# Editing a nanobody against a CRAL-TRIO domain-containing protein

Target sequence: MEGLCGDDNSGRKVITFSCCRMPPSHQLNHTRLLEYLKYTLDQYVENDYTVVYFHYGLKSLNKPSLKWLQTAYKEFDRKYKKNLKALYVVHPTNFIKILWNIFKPLISHKFGKKITYLNYLSDLREHLKYDQLNIPQEVIRYHSGFS

Starting binder, numbered sequentially along the chain: QVQLVESGGGLVQAGGSLRLSCAVSGRSADRLTVGWFRQAPGKEREFVAGIHIFIDLTYVADSAKGRFTISRDNAKNSVYLQMDSLKPEDTALYYCAAVRPGLFIGPPPPGQYDYWGQGTQVTVSS

A model of the two together, with the target as the first chain:
């Protein structure tokens, strides 16, 4: 997981999240991880912000439980959801798209409208300052395999 | 601010063991990522091992895997580097360093370490 990485094209802070850099789940105390994320994100989400989620590299070894994801969604203050203006899901799989649709009733309608799926890294240039992103090399190599 | 004080260095024979300690004090000491670095004469400073104190997540450099273990004391904000099967090539000045609290929880890039101790010498004789 990574932190603050520059601004989008509207001047909003960009927070990146990279699955390929997640350690194996057995090495993480997931309760402490949630507490740490709340502690560190709280100051950055006081204003409108954007999230870029790099899906590549999510494996059974490193994926969070659905229960943890539901807990995190409920535990984060209303400002985290309200001030989020865009969530870009890069290199989505059909599985993640289906998962979002299944959990859509548990997620507010306004939050769901903020999600955009991007198949190409270049699509990010239309939304944010691409050169300020710290894109993992594994994601770049994966992208270069597209024809 | 944040202060780091190393201890536990010394002279040891090859194959032996040492335990380095880093006492961490100051603002947000319980939420820092702490790393051990070493610098041998004529060489560049290199990362050895690191730990995120709050999450208890560890990272170990390839050169140290299987021989060095990093841990922390739950009661104190102290970070330990247990060094086993020491080799003469491990001879160096060992530094404790810290990354201020932030969103980064993976292995910190070398340039992210803002706080440094004065170092403790480890000398491994053949």

All structures and binding effects here are computed, and none has been measured.

## R to K at position 31, G to S at position 102

Q: Binder R31 (CDR1) rests against target Y36 and Y39, and G102 (CDR3) hydrogen-bonds to Y36 through its backbone. Would these edits make the binder better?

A: Probably, yes, and both carry forward. K31 touches only Y39, while S102 keeps the backbone bond. The contacts do not explain the predicted gain.

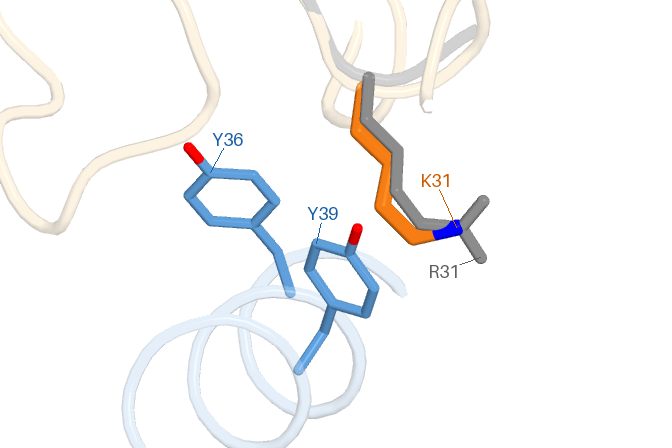
R to K at position 31 near target Y36 and Y39, with the old side chain gray, the new one orange and target residues blue. In every panel, a dashed line is a polar contact in that particular model; the text follows the consensus of the predictions, so the two can differ.

## H to W at position 52, F to E at position 104

Q: Binder H52 (CDR2) lies against target Y36 and hydrogen-bonds to it, while F104 (CDR3) grazes M1, E2 and R21. Do these edits compromise recognition?

A: Yes, predicted recognition is badly compromised. The variant cannot be placed reliably. Tryptophan may crowd Y36, but either edit could be responsible.

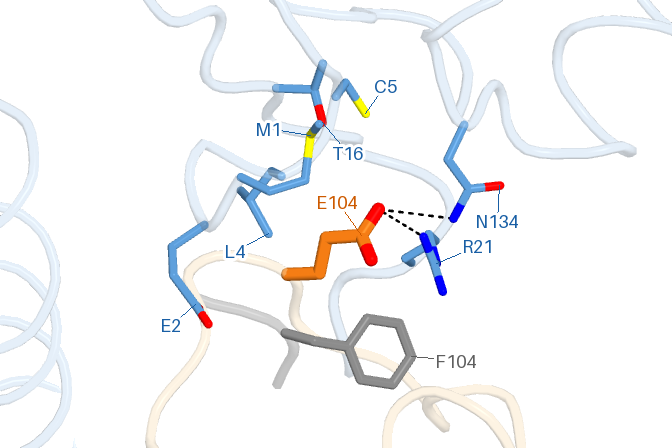
F to E at position 104, with target M1, E2 and R21.

## S to V at position 28, L to E at position 103

Q: Binder S28 (CDR1) hydrogen-bonds to target Y39, and L103 (CDR3) contacts G3, T40 and L41. Is this variant predicted to bind more strongly?

A: No, it appears to bind more weakly. V28 lacks a hydroxyl and only brushes Y39. E103 bonds to the backbone of target L4 but leaves T40. The lost serine bond or a charge beside nonpolar L41 could be the cost.

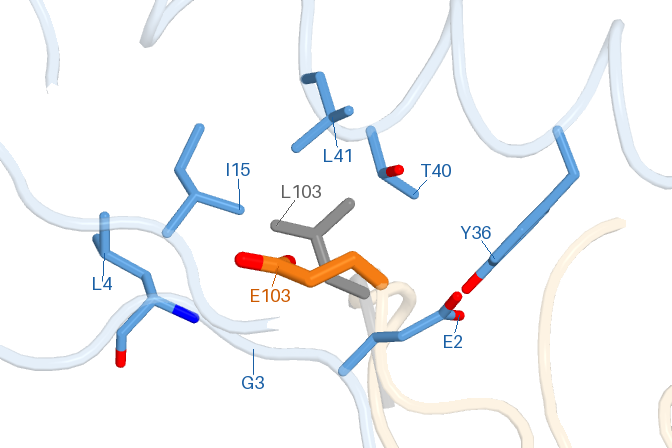
L to E at position 103, with target G3, L4, T40 and L41.

## H to R at position 52

Q: Binder H52 touches and hydrogen-bonds to target Y36. Is predicted binding lower or higher after this edit alone?

A: Much lower, with no dependable binding position. In this setting, long, charged arginine may be a poor substitute for the compact ring.

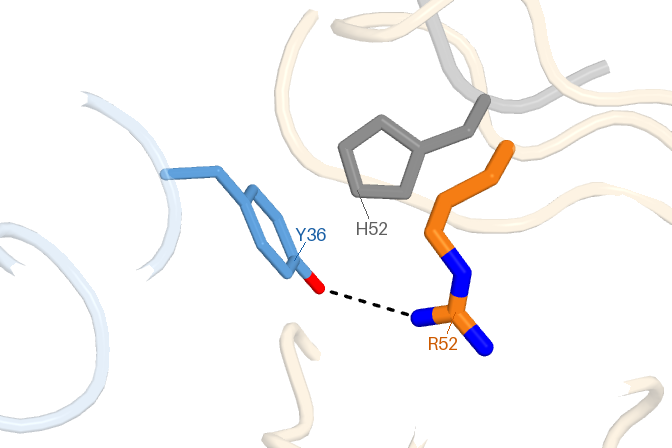
H to R at position 52, with target Y36.

## F to I at position 54, L to K at position 103

Q: Binder F54 (CDR2) lies against target R32, E35 and Y36, its backbone bonding to R32. L103 meets G3, T40 and L41. Are these edits expected to enhance or reduce affinity?

A: They are expected to reduce it sharply. No convincing complex emerges. Losing the broad aromatic face or putting a charge in a nonpolar spot could each explain this.

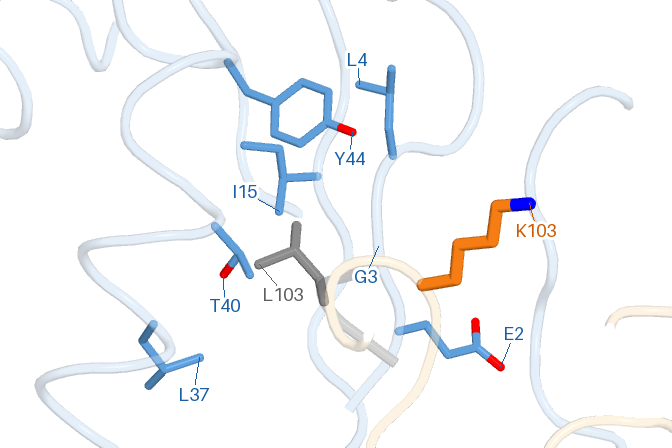
L to K at position 103, overlaid on the earlier design's pose, with target I15, L37 and T40.

## L to N at position 103

Q: Binder L103 touches target G3, T40 and L41. Explain what this edit does to binding.

A: It leaves predicted binding about unchanged and is not kept. N103 trades T40 for F17 and hydrogen-bonds to the backbone of target T16. That bond may just offset the loss of leucine's nonpolar surface.

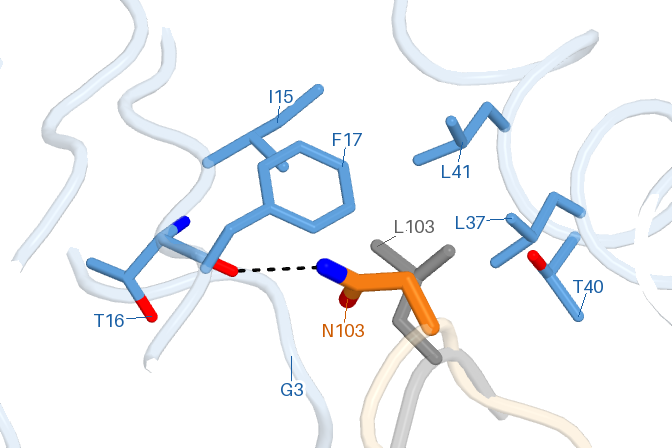
L to N at position 103, with target T16, F17 and L41.

## Q to S at position 112

Q: Binder Q112 (CDR3) has no lasting target contact here. Would this edit make the binder better?

A: Probably not; it looks unchanged, so Q112 stays. Serine makes no steady contact either, and gains and losses elsewhere may cancel.

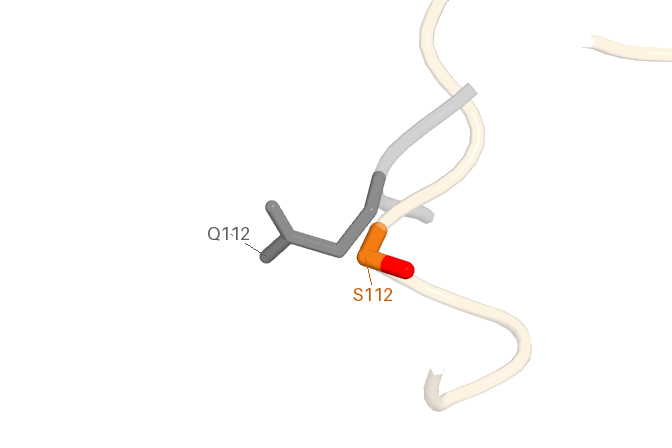
Q to S at position 112, with no target residue close enough to draw.

## K to I at position 31

Q: Binder K31 leans on target Y39. Does this edit compromise recognition?

A: Yes, predicted recognition is compromised. I31 still touches Y39, but binder S28 loses its hydrogen bond to that tyrosine and P101 loses contact with it. Branched isoleucine may disturb neighbors that flexible lysine accommodates.

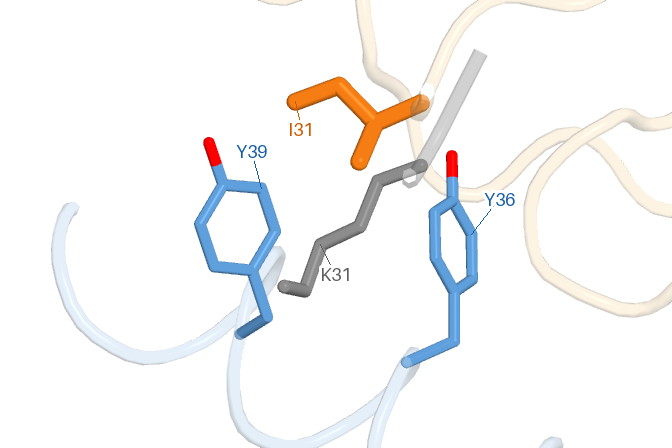
K to I at position 31, with target Y36 and Y39.

## P to E at position 110

Q: Binder P110 (CDR3) does not steadily touch the target. Is this variant predicted to bind more strongly?

A: No, it appears comparable, and P110 stays. Glutamate finds no partner, which probably explains the indifference, although binder H52 loses its bond to target Y36.

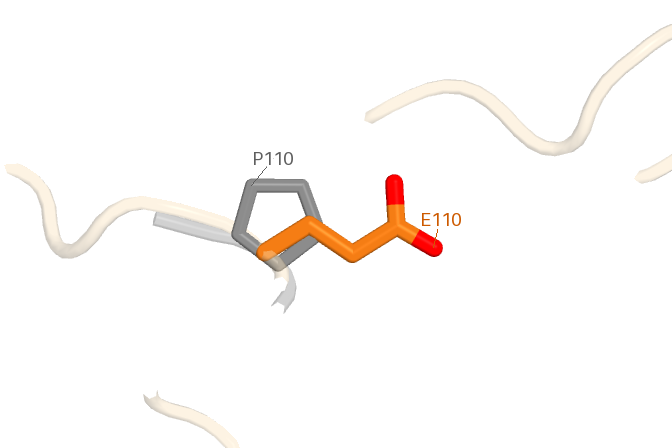
P to E at position 110, with no target residue within drawing range.

## L to M at position 57, L to Q at position 103

Q: Binder L57 (CDR2) sits against target P23, Q27 and L28, and L103 against G3, T40 and L41. Is predicted binding lower or higher after these edits?

A: Lower. M57 loses Q27, and Q103 loses T40 without forming the backbone bond that asparagine made. A looser fit at either site could be the cause.

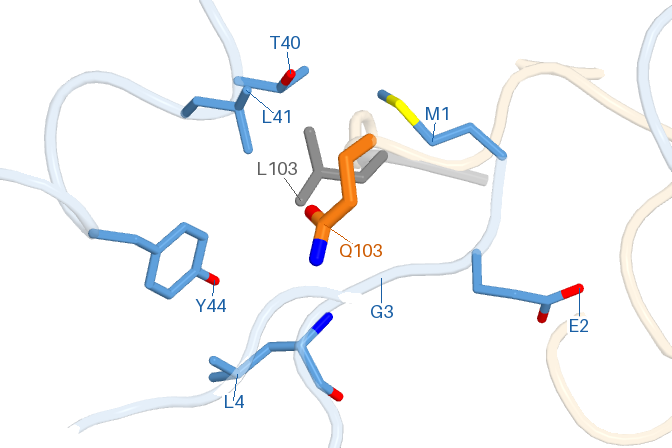
L to Q at position 103, with target G3, T40 and L41.

## H to R at position 52, F to D at position 104

Q: Binder H52 bonds to target Y36, while F104 only skims M1, E2 and R21. Are these edits expected to enhance or reduce affinity?

A: They are expected to enhance it, and this becomes the best design so far. R52 hardly reaches Y36, but D104 forms a salt bridge with target R21, and binder I105 gains P23 and L28.

Since R52 alone fared much worse, D104 makes the difference, probably by anchoring CDR3. Glutamate offered the same charge but came with W52, so the two acids cannot be compared directly.

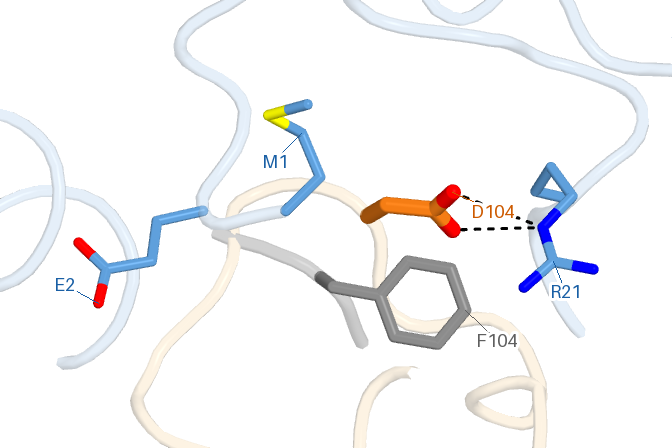
F to D at position 104, with target M1, E2 and R21.

## L to G at position 57

Q: Binder L57 now covers target P23 and L28. Explain what this edit does to binding.

A: It severely impairs predicted binding, leaving the binder's placement uncertain. Glycine has no side chain to cover this nonpolar patch and may also loosen CDR2.

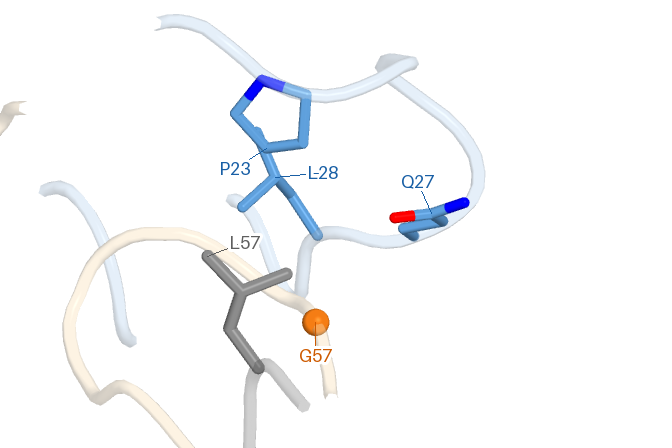
L to G at position 57, overlaid on the earlier design's pose, with target P23, Q27 and L28.

## R to T at position 100, L to F at position 103

Q: Binder R100 (CDR3) forms a salt bridge with target E2, and L103 now touches I15, T40 and L41. Would these edits make the binder better?

A: Probably not; it looks worse. T100 has no steady contact, F103 exchanges T40 for F17, and binder S28 loses its bond to target Y39. The missing salt bridge and the bulkier ring are both plausible causes.

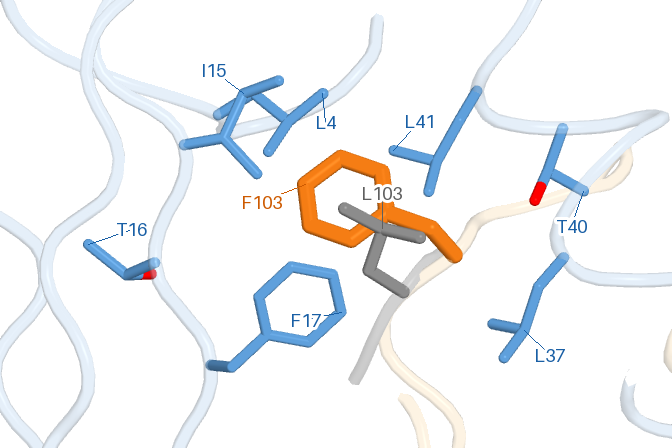
L to F at position 103, with target I15, F17 and L41.

## L to N at position 103, alongside R52 and D104

Q: Binder L103 contacts target I15, T40 and L41. Does this edit compromise recognition in this setting?

A: No, predicted recognition improves, and the edit is kept. N103 again bonds to the T16 backbone and touches F17 and L41. Binder R52 settles against target Y36, and I105 gains L33 and Y36. This edit was neutral earlier, so D104 or R52 may position the loop to benefit from it.

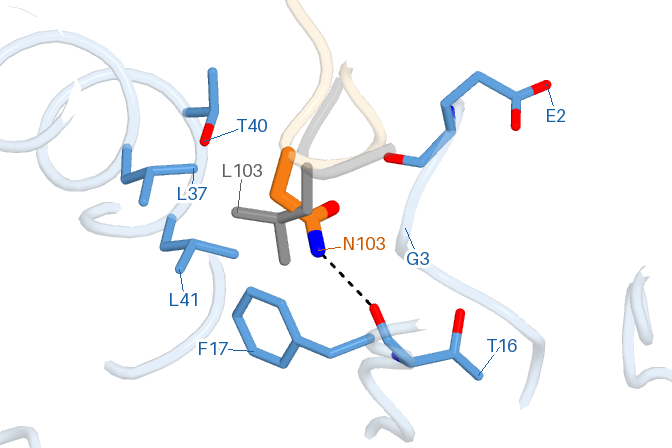
L to N at position 103, with target T16, F17 and L41.

## L to I at position 57

Q: Binder L57 rests on target P23 and L28. Is this variant predicted to bind more strongly?

A: No, it appears to bind more weakly, so L57 stays. I57 keeps L28 but loses P23, while binder R52 and I105 slip off target Y36 and L28, respectively. Branching nearer the backbone probably fits this patch less well.

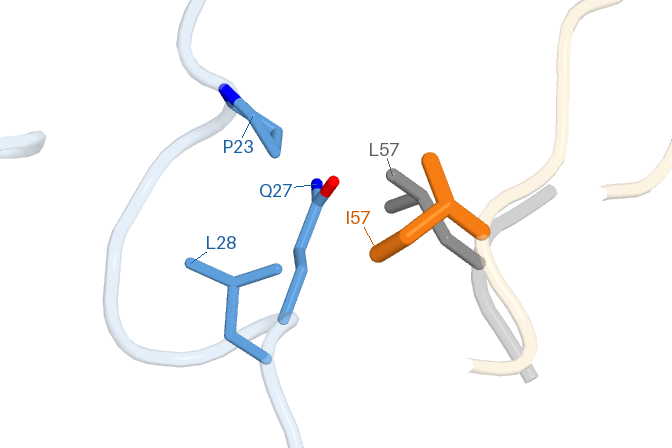
L to I at position 57, with target P23, Q27 and L28.

## The resulting design

The best design carries K31, R52, S102, N103 and D104, and is predicted to bind far better than the start, with a confidently modelled interface.

Its sequence: QVQLVESGGGLVQAGGSLRLSCAVSGRSADKLTVGWFRQAPGKEREFVAGIRIFIDLTYVADSAKGRFTISRDNAKNSVYLQMDSLKPEDTALYYCAAVRPSNDIGPPPPGQYDYWGQGTQVTVSS

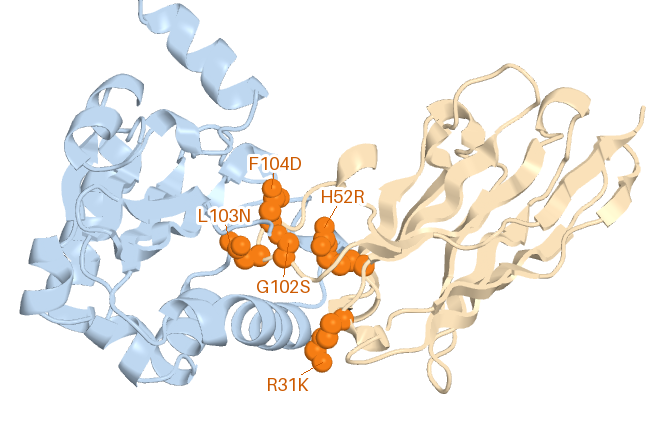
The whole complex, with the target pale blue, the binder pale orange and changed side chains as orange spheres.

## What the target wants

The predictions favor surrounding target Y36 and Y39 on their helix. Binder K31 and P101 touch both, small, polar S28 hydrogen-bonds to Y39, and R52 and the S102 backbone bond to Y36. Aromatic F54 and nonpolar I55 cover R32 and Y36.

The target's P23 and L28 patch favors leucine at binder position 57, joined by nonpolar I105. In CDR3, the predictions favor aspartate at 104 to pair with target R21 and, with that in place, a short amide at 103 to bond to the T16 backbone.

They argue against glycine or isoleucine at 57, isoleucine at 31, and arginine at 52 without D104. Charged or larger residues at 103, and replacing S28, F54 or R100, also look risky, though these were tried only in paired edits.